An antibody Fv against the J domain of Aquifex aeolicus DnaJ 1

The binder covers a mostly helical surface on the J domain of the chaperone DnaJ 1 from Aquifex aeolicus. One helix presents lysines and arginines, another presents aromatic and polar side chains, and the loop between them adds a histidine, an aspartate and an isoleucine.

Target: DYYEILGVNRDATKEEIKKAYRKLVRIYHPDINPDPSAQEKFKEINEAYHVLIDDERRSEYDAIL

Starting Fv: VH: QVELVQSGAEVKKPGESLKISCKGSGYTFTLYAIGWVRQAPGKGLEWMGEINPRVDVSEYSPSFQGQVTISADKSISTAYLQWSSLKASDTAMYYCARLYAPGTAMLYWGQGTLVTVSS VL: DIALTQPASVSGSPGQSITISCTGTSSDPDLLDRLSWYQQHPGKAPKLMIYEVSKRPSGVSNRFSGSKSGNTASLTISGLQAEDEADYYCSSYDDDLGRFVFGGGTKLTVL

Backbone model:
Amino acid sequence: DYYEILGVNRDATKEEIKKAYRKLVRIYHPDINPDPSAQEKFKEINEAYHVLIDDERRSEYDAIL
Amino acid sequence: QVELVQSGAEVKKPGESLKISCKGSGYTFTLYAIGWVRQAPGKGLEWMGEINPRVDVSEYSPSFQGQVTISADKSISTAYLQWSSLKASDTAMYYCARLYAPGTAMLYWGQGTLVTVSS
Amino acid sequence: DIALTQPASVSGSPGQSITISCTGTSSDPDLLDRLSWYQQHPGKAPKLMIYEVSKRPSGVSNRFSGSKSGNTASLTISGLQAEDEADYYCSSYDDDLGRFVFGGGTKLTVL
């Protein structure tokens, strides 16, 4: 799930989500890591962040869990 | 070949609105955030905030929260800095800069947009 | 909660080495790990000289070097040249606040 992708707990604060995102982007950004598997990780990290950083999108995601 | 081109200098009166732009080229726009930096005449650099156009998330320094709007139109690779009501104290040079990830250094800068707000 | 303090000015003669300091107000040892230095000539955009404490971007002279010790980062310019006369800013990212912070800037004069 998105929490596992970012490596954070389900009760993570927005600040914890932001910190986790920054760490992962610094590892998997295409400029840093040209490996095709890293590019797929980068896409997953951005999708997880897009959902979890927004209160409404996160609430909808959590309701499905 | 990476280039950030900003809109031209502006002379405005207090209370007027303004939207200035920063167009990125030579790279995939949605892979990077765009930050905005203010420099008042004779003063230092101040971080205003940034936008991540891939996820449409803007972040603001506390001094600028509620004072400006940072946005982007990824279809034309352009970031914006916008005021609804300018003040004389908004007179400054405004730079955009590219970040490859949040918290990373700014290698590529726009040329700056001088905004002058006077009666 | 980060503030970066720089001296207002430094000066040196052509050929000398000078050092510009940037001191953080936090004891967090990771605070300055992403510290950068920018050079700004009058009327120009800032130029990145050093990132991640001591790394130089492509095209930046090896006369520019960076280091840190404790809560203080240093930019050293060796073989000082007239073209080095500019304003210099340190910058770091505050992971707790989620934003960049700039030092107040240092005016380097080459005499």

Residues are numbered sequentially along each chain, not by an antibody scheme. All structures, and the effect of every swap, come from computational prediction rather than measurement.

Q: In round 1, the starting Fv is the running best. What does heavy-chain E59Y + light-chain Y93S do?

A: The pair is predicted to be severely damaging. Heavy-chain Glu59 forms a salt bridge with target Lys18, and light-chain Tyr93 rests against target Arg22. The variant cannot be placed reliably, and the lost charge, the lost ring or both could be responsible.

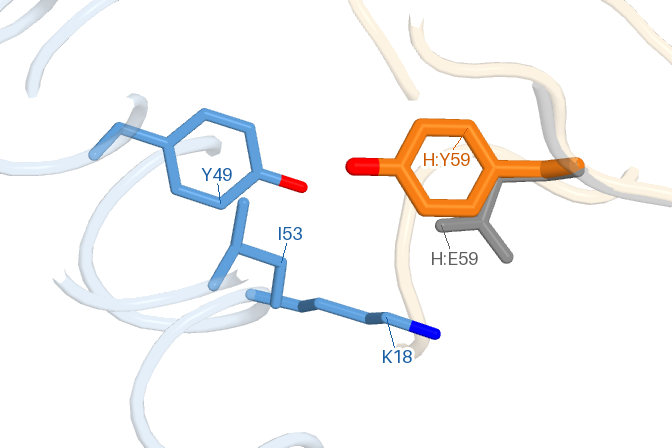
Heavy-chain E59Y, overlaid on the earlier pose, with the old side chain gray, the new one orange, and target Lys18, Tyr49 and Ile53 blue. The close-ups each come from a single predicted structure, whose polar contacts are dashed; some don't hold up in repeat predictions, and the text doesn't count them.

Q: How does heavy-chain R98K + light-chain R34T fare?

A: It is predicted to be tolerated, leaving the running best unchanged. Heavy-chain Arg98 only grazes target Asp31, while light-chain Arg34 lies against the similarly charged target Arg26. Neither replacement keeps a steady contact, so these arginines seem to contribute little overall.

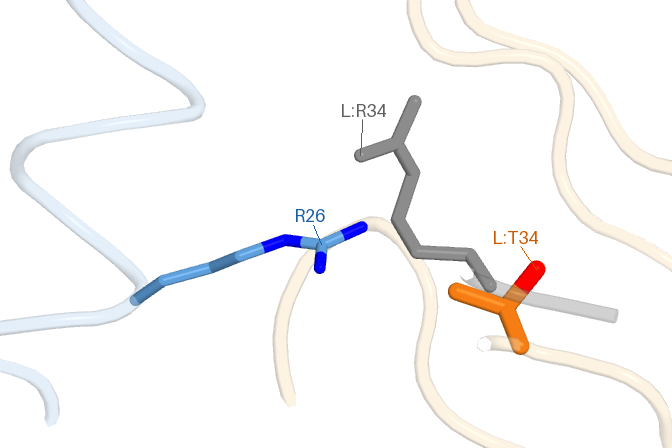
Light-chain R34T beside target Arg26.

Q: What follows from light-chain D96W?

A: Binding is predicted to be far weaker. Asp96 in CDR-L3 pairs with target Lys19, and with tryptophan there no dependable pose emerges. A bulky neutral ring probably cannot stand in for that salt bridge.

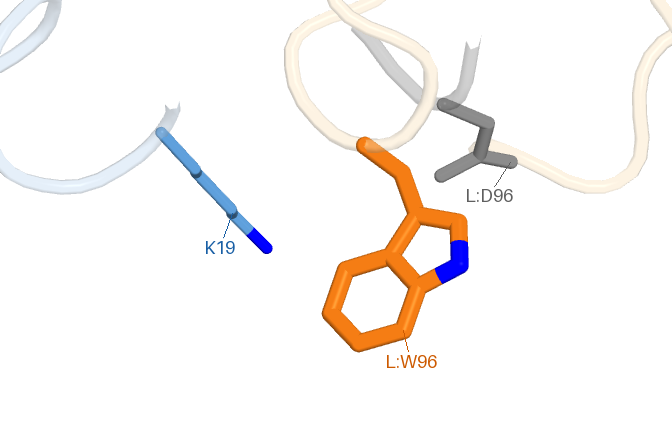
Light-chain D96W beside target Lys19.

Q: What about heavy-chain V57L, in CDR-H2?

A: It is expected to make little difference and is not kept. Valine brushes target Ile53, whereas the longer leucine meets target Lys18, apparently an even trade.

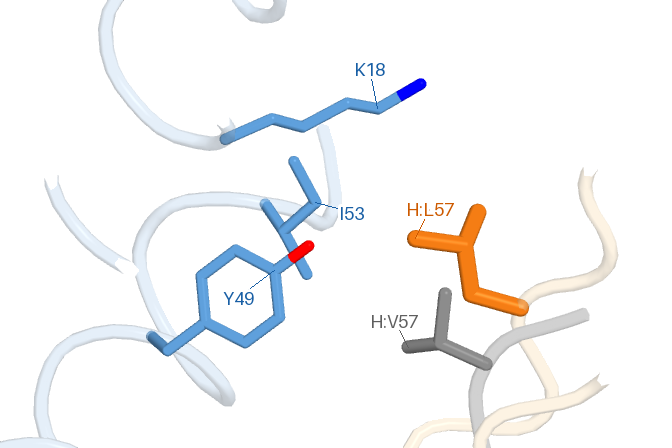
Heavy-chain V57L with target Lys18, Tyr49 and Ile53.

Q: Round 5 tries light-chain D95Y. What happens?

A: The swap is expected to hurt badly. Asp95 makes a backbone hydrogen bond with target Arg22 and a salt bridge with target Arg26. The variant's placement is uncertain, but removing an acid from this basic patch is a plausible cause.

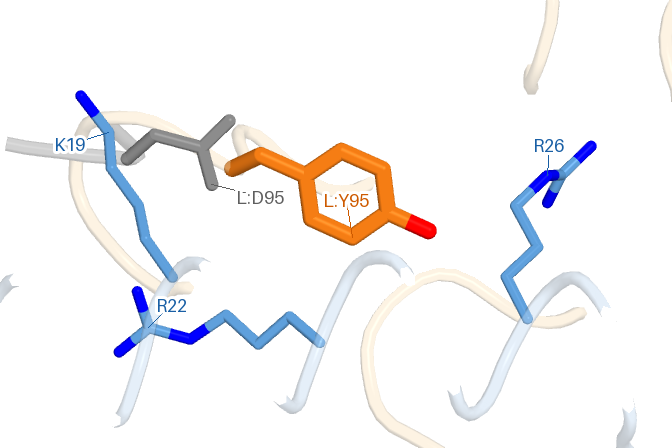
Light-chain D95Y with target Lys19, Arg22 and Arg26.

Q: How does light-chain R34Q compare with the running best?

A: Predicted binding is about the same, and the swap is not carried forward. Glutamine in CDR-L1 gives up arginine's contact with target Arg26. Relief from charge repulsion may offset the lost packing.

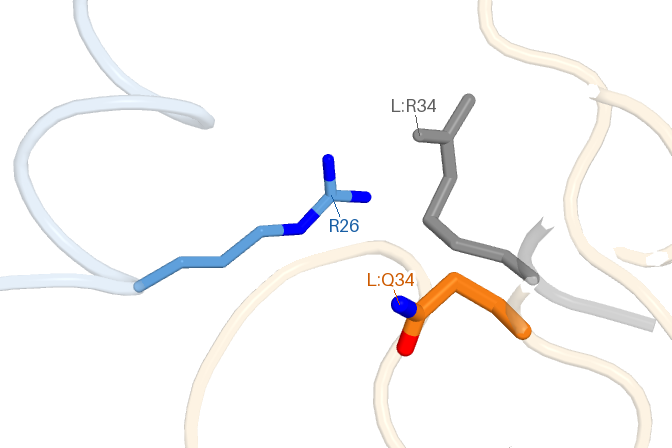
Light-chain R34Q beside target Arg26.

Q: What does light-chain G98N do?

A: It is predicted to be damaging. Gly98 in CDR-L3 only skims target Arg22, and the variant has no trustworthy pose, so contacts explain little. The loop may need glycine's small size or backbone freedom.

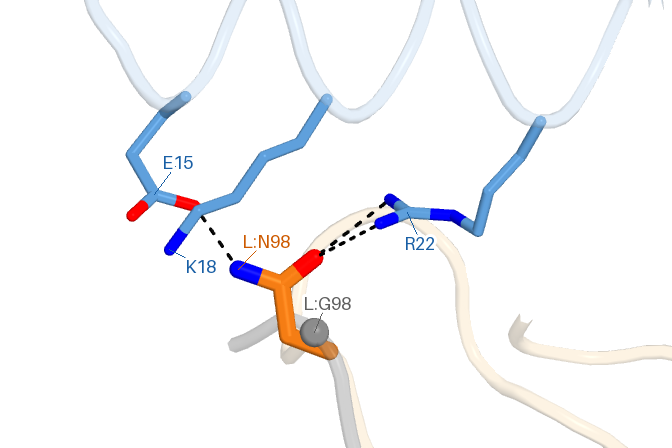
Light-chain G98N with target Glu15, Lys18 and Arg22.

Q: What comes of heavy-chain E59Y + P102G?

A: This variant is predicted to bind more weakly. Tyr59 still touches target Lys18 but cannot form the salt bridge. In CDR-H3, Gly102 exchanges proline's packing against target Val25 for a backbone hydrogen bond to target Arg26. The missing charge is a suspect, as in round 1, but neither swap is tested alone.

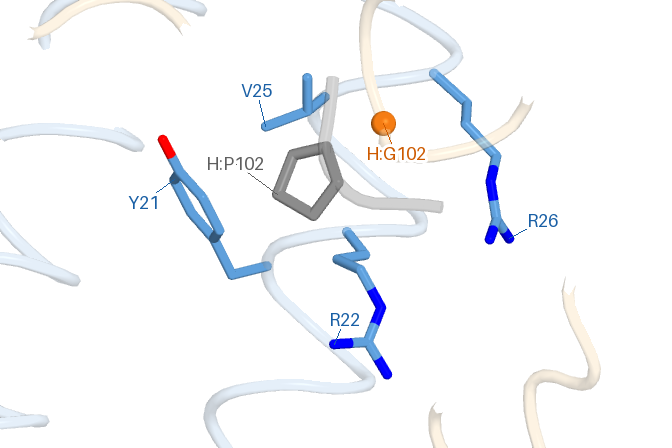
Heavy-chain P102G with target Tyr21, Arg22, Val25 and Arg26.

Q: And heavy-chain Y32E, in CDR-H1?

A: It is expected to hurt. Tyr32 lies against His29 and Asp31 of the target's loop and hydrogen-bonds to Asp31. The variant cannot be positioned with confidence, but glutamate lacks the ring and may repel that aspartate.

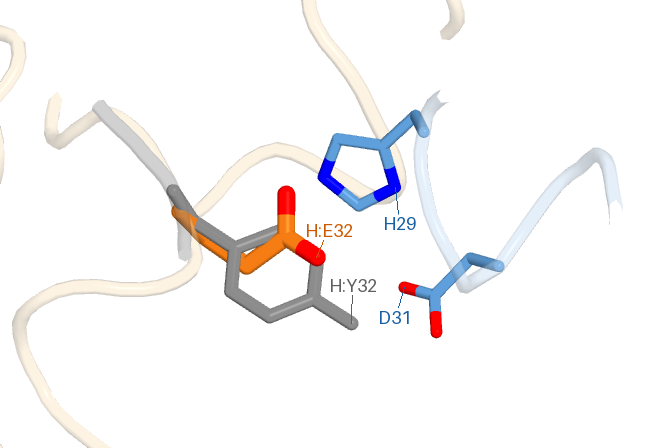
Heavy-chain Y32E with target His29 and Asp31.

Q: Round 10 tries heavy-chain P102S. What is the result?

A: The swap is predicted to be advantageous and gives a new running best. Proline's contact with target Val25 gives way to a backbone hydrogen bond to target Arg26. Glycine makes such a bond too, so a freer backbone may matter more than serine's hydroxyl.

Contacts also shift elsewhere. Heavy-chain Val55 gains packing with target Asn46 and a backbone hydrogen bond to target His50, and heavy-chain Val57 meets target Tyr49. Heavy-chain Leu31 leaves target Phe42, and light-chain Arg34 stops pressing on target Arg26.

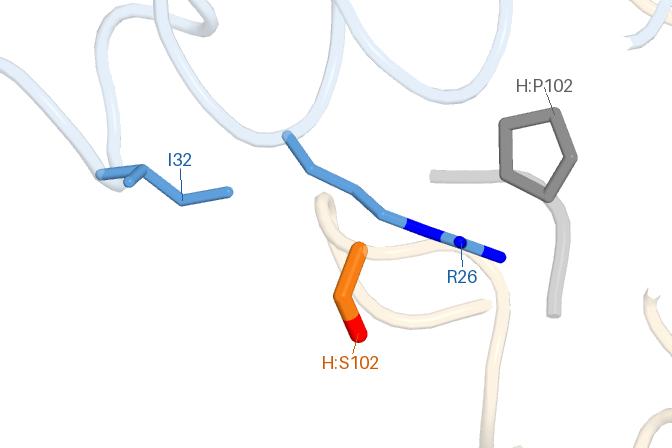
Heavy-chain P102S with target Arg26 and Ile32, the old binder overlaid on the new pose.

Q: With heavy-chain Ser102 in place, how does light-chain D95Y fare?

A: Weaker binding is again predicted. Here Asp95 forms salt bridges with target Arg22 and Arg26, while tyrosine only lies along target Lys19, Arg22 and Lys23. Heavy-chain Glu50 and Glu59 take up target Arg22, but Glu59 loses its bridge to target Lys18 and heavy-chain Ser102 its hydrogen bond. The new contacts apparently do not repay these losses.

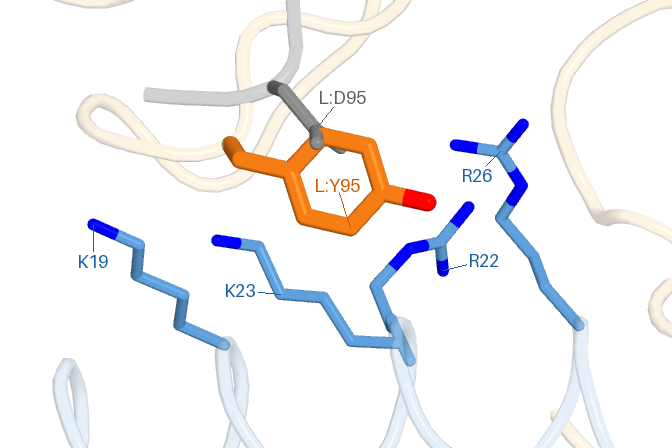
Light-chain D95Y with target Lys19, Arg22, Lys23 and Arg26.

Q: What is the effect of heavy-chain A33W?

A: The design is predicted to bind far more tightly and becomes the running best. Ala33 in CDR-H1 has no steady contact, whereas tryptophan reaches target Tyr21, Arg22 and Val25, probably filling unused space against the helix. Target Arg22 also changes partners, leaving light-chain Asp95 for a salt bridge with heavy-chain Glu50 and a backbone hydrogen bond with heavy-chain Gly103.

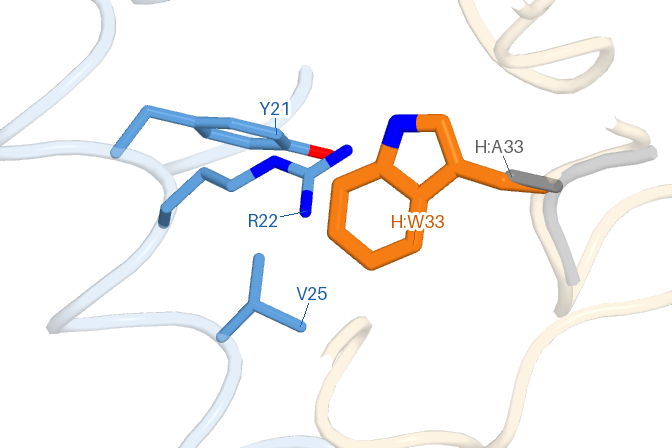
Heavy-chain A33W with target Tyr21, Arg22 and Val25.

Q: On this background, what does light-chain D95L do?

A: The prediction is that it is damaging. Leucine rests on target Arg22 but forfeits the salt bridge to target Arg26, which pairs with light-chain Glu52 instead. As with tyrosine, packing seems a poor substitute for charge.

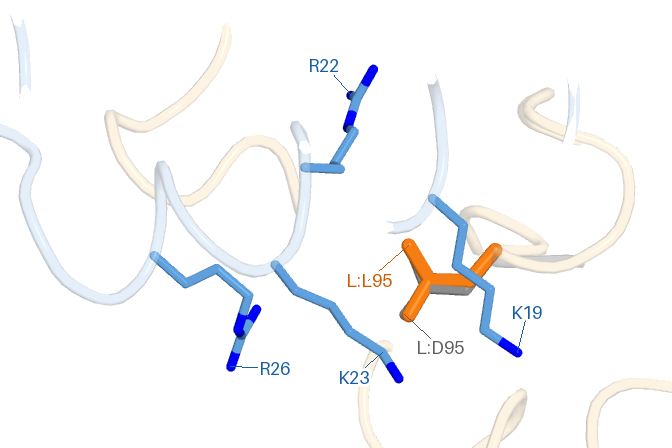
Light-chain D95L with target Lys19, Arg22, Lys23 and Arg26.

Q: How does heavy-chain R54I + Y100T turn out?

A: The pair is expected to help, and both swaps join the running best. Ile54 in CDR-H2 touches target Asn46, as arginine does, and neither tyrosine nor threonine at position 100 contacts the target steadily. The contacts do not explain the gain, and neither swap can be credited alone.

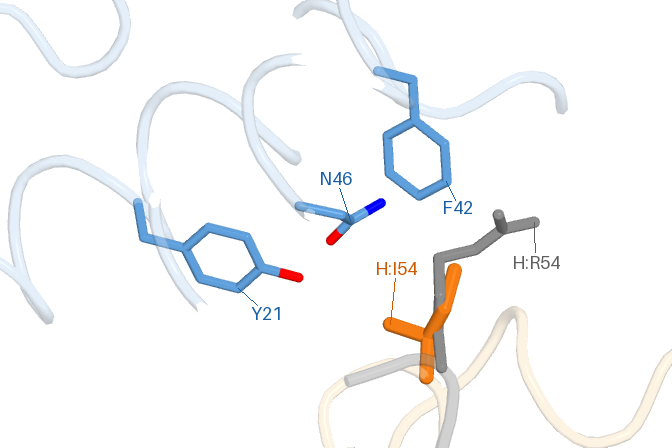
Heavy-chain R54I with target Tyr21, Phe42 and Asn46.

Q: What happens with heavy-chain V55F + light-chain D95Y?

A: The combination is predicted to bind more weakly. Heavy-chain Phe55 keeps valine's contacts with target Asn46, Tyr49 and His50 and adds target Tyr21. Its heavy-chain neighbours lose contacts, perhaps through crowding: Asn52 with target Tyr21, Ile54 with target Asn46, and Val57 with target Tyr49. Light-chain Tyr95 again sacrifices the bridge to target Arg26. Since D95Y alone is already expected to hurt, the effect of V55F remains unclear.

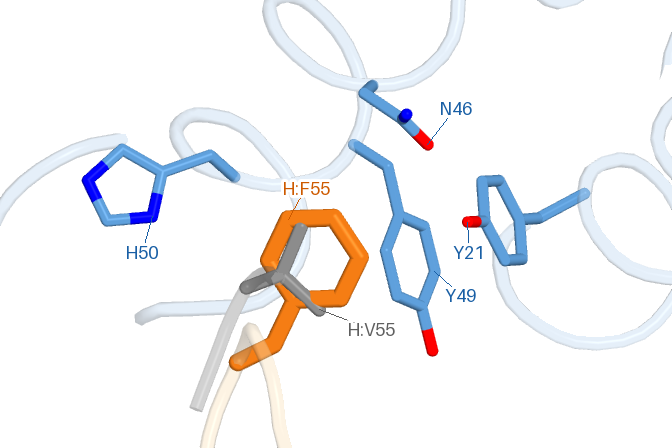
Heavy-chain V55F with target Tyr21, Asn46, Tyr49 and His50.

The best design overall carries heavy-chain A33W + R54I + Y100T + P102S. It has a confidently modelled interface and is predicted to bind far more tightly than the start.

Final Fv: VH: QVELVQSGAEVKKPGESLKISCKGSGYTFTLYWIGWVRQAPGKGLEWMGEINPIVDVSEYSPSFQGQVTISADKSISTAYLQWSSLKASDTAMYYCARLTASGTAMLYWGQGTLVTVSS VL: DIALTQPASVSGSPGQSITISCTGTSSDPDLLDRLSWYQQHPGKAPKLMIYEVSKRPSGVSNRFSGSKSGNTASLTISGLQAEDEADYYCSSYDDDLGRFVFGGGTKLTVL

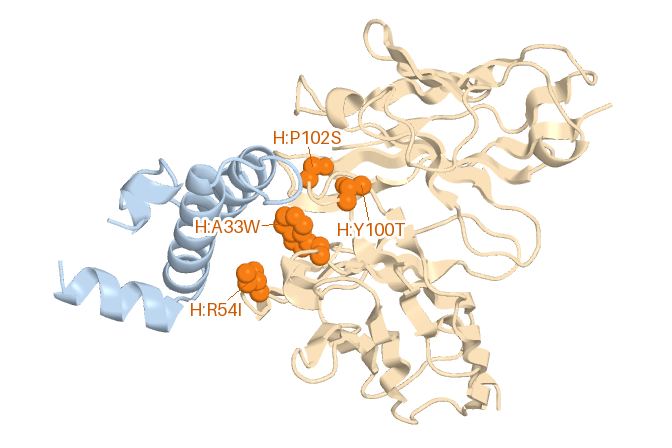
The final complex, with the target pale blue, the binder pale orange and side chains that differ from the start as orange spheres.

The predictions favor acids facing the target's basic helix: light-chain Asp95 at Arg26, light-chain Asp96 at Lys19 and, with less direct support, heavy-chain Glu59 at Lys18 and Glu50 at Arg22. They also favor heavy-chain aromatics, with Trp33 against that helix and Tyr32 against the target's loop. Serine is preferred to proline at heavy-chain 102, although its hydrogen bond is not among the final contacts. Aliphatic residues at heavy-chain 54, 55 and 57 cover the other helix.

Light-chain 34 and heavy-chain 57 appear to allow some variation. The predictions argue against replacing the CDR-L3 acids with bulky neutral residues, enlarging light-chain Gly98, or putting an acid at heavy-chain 32 beside target Asp31.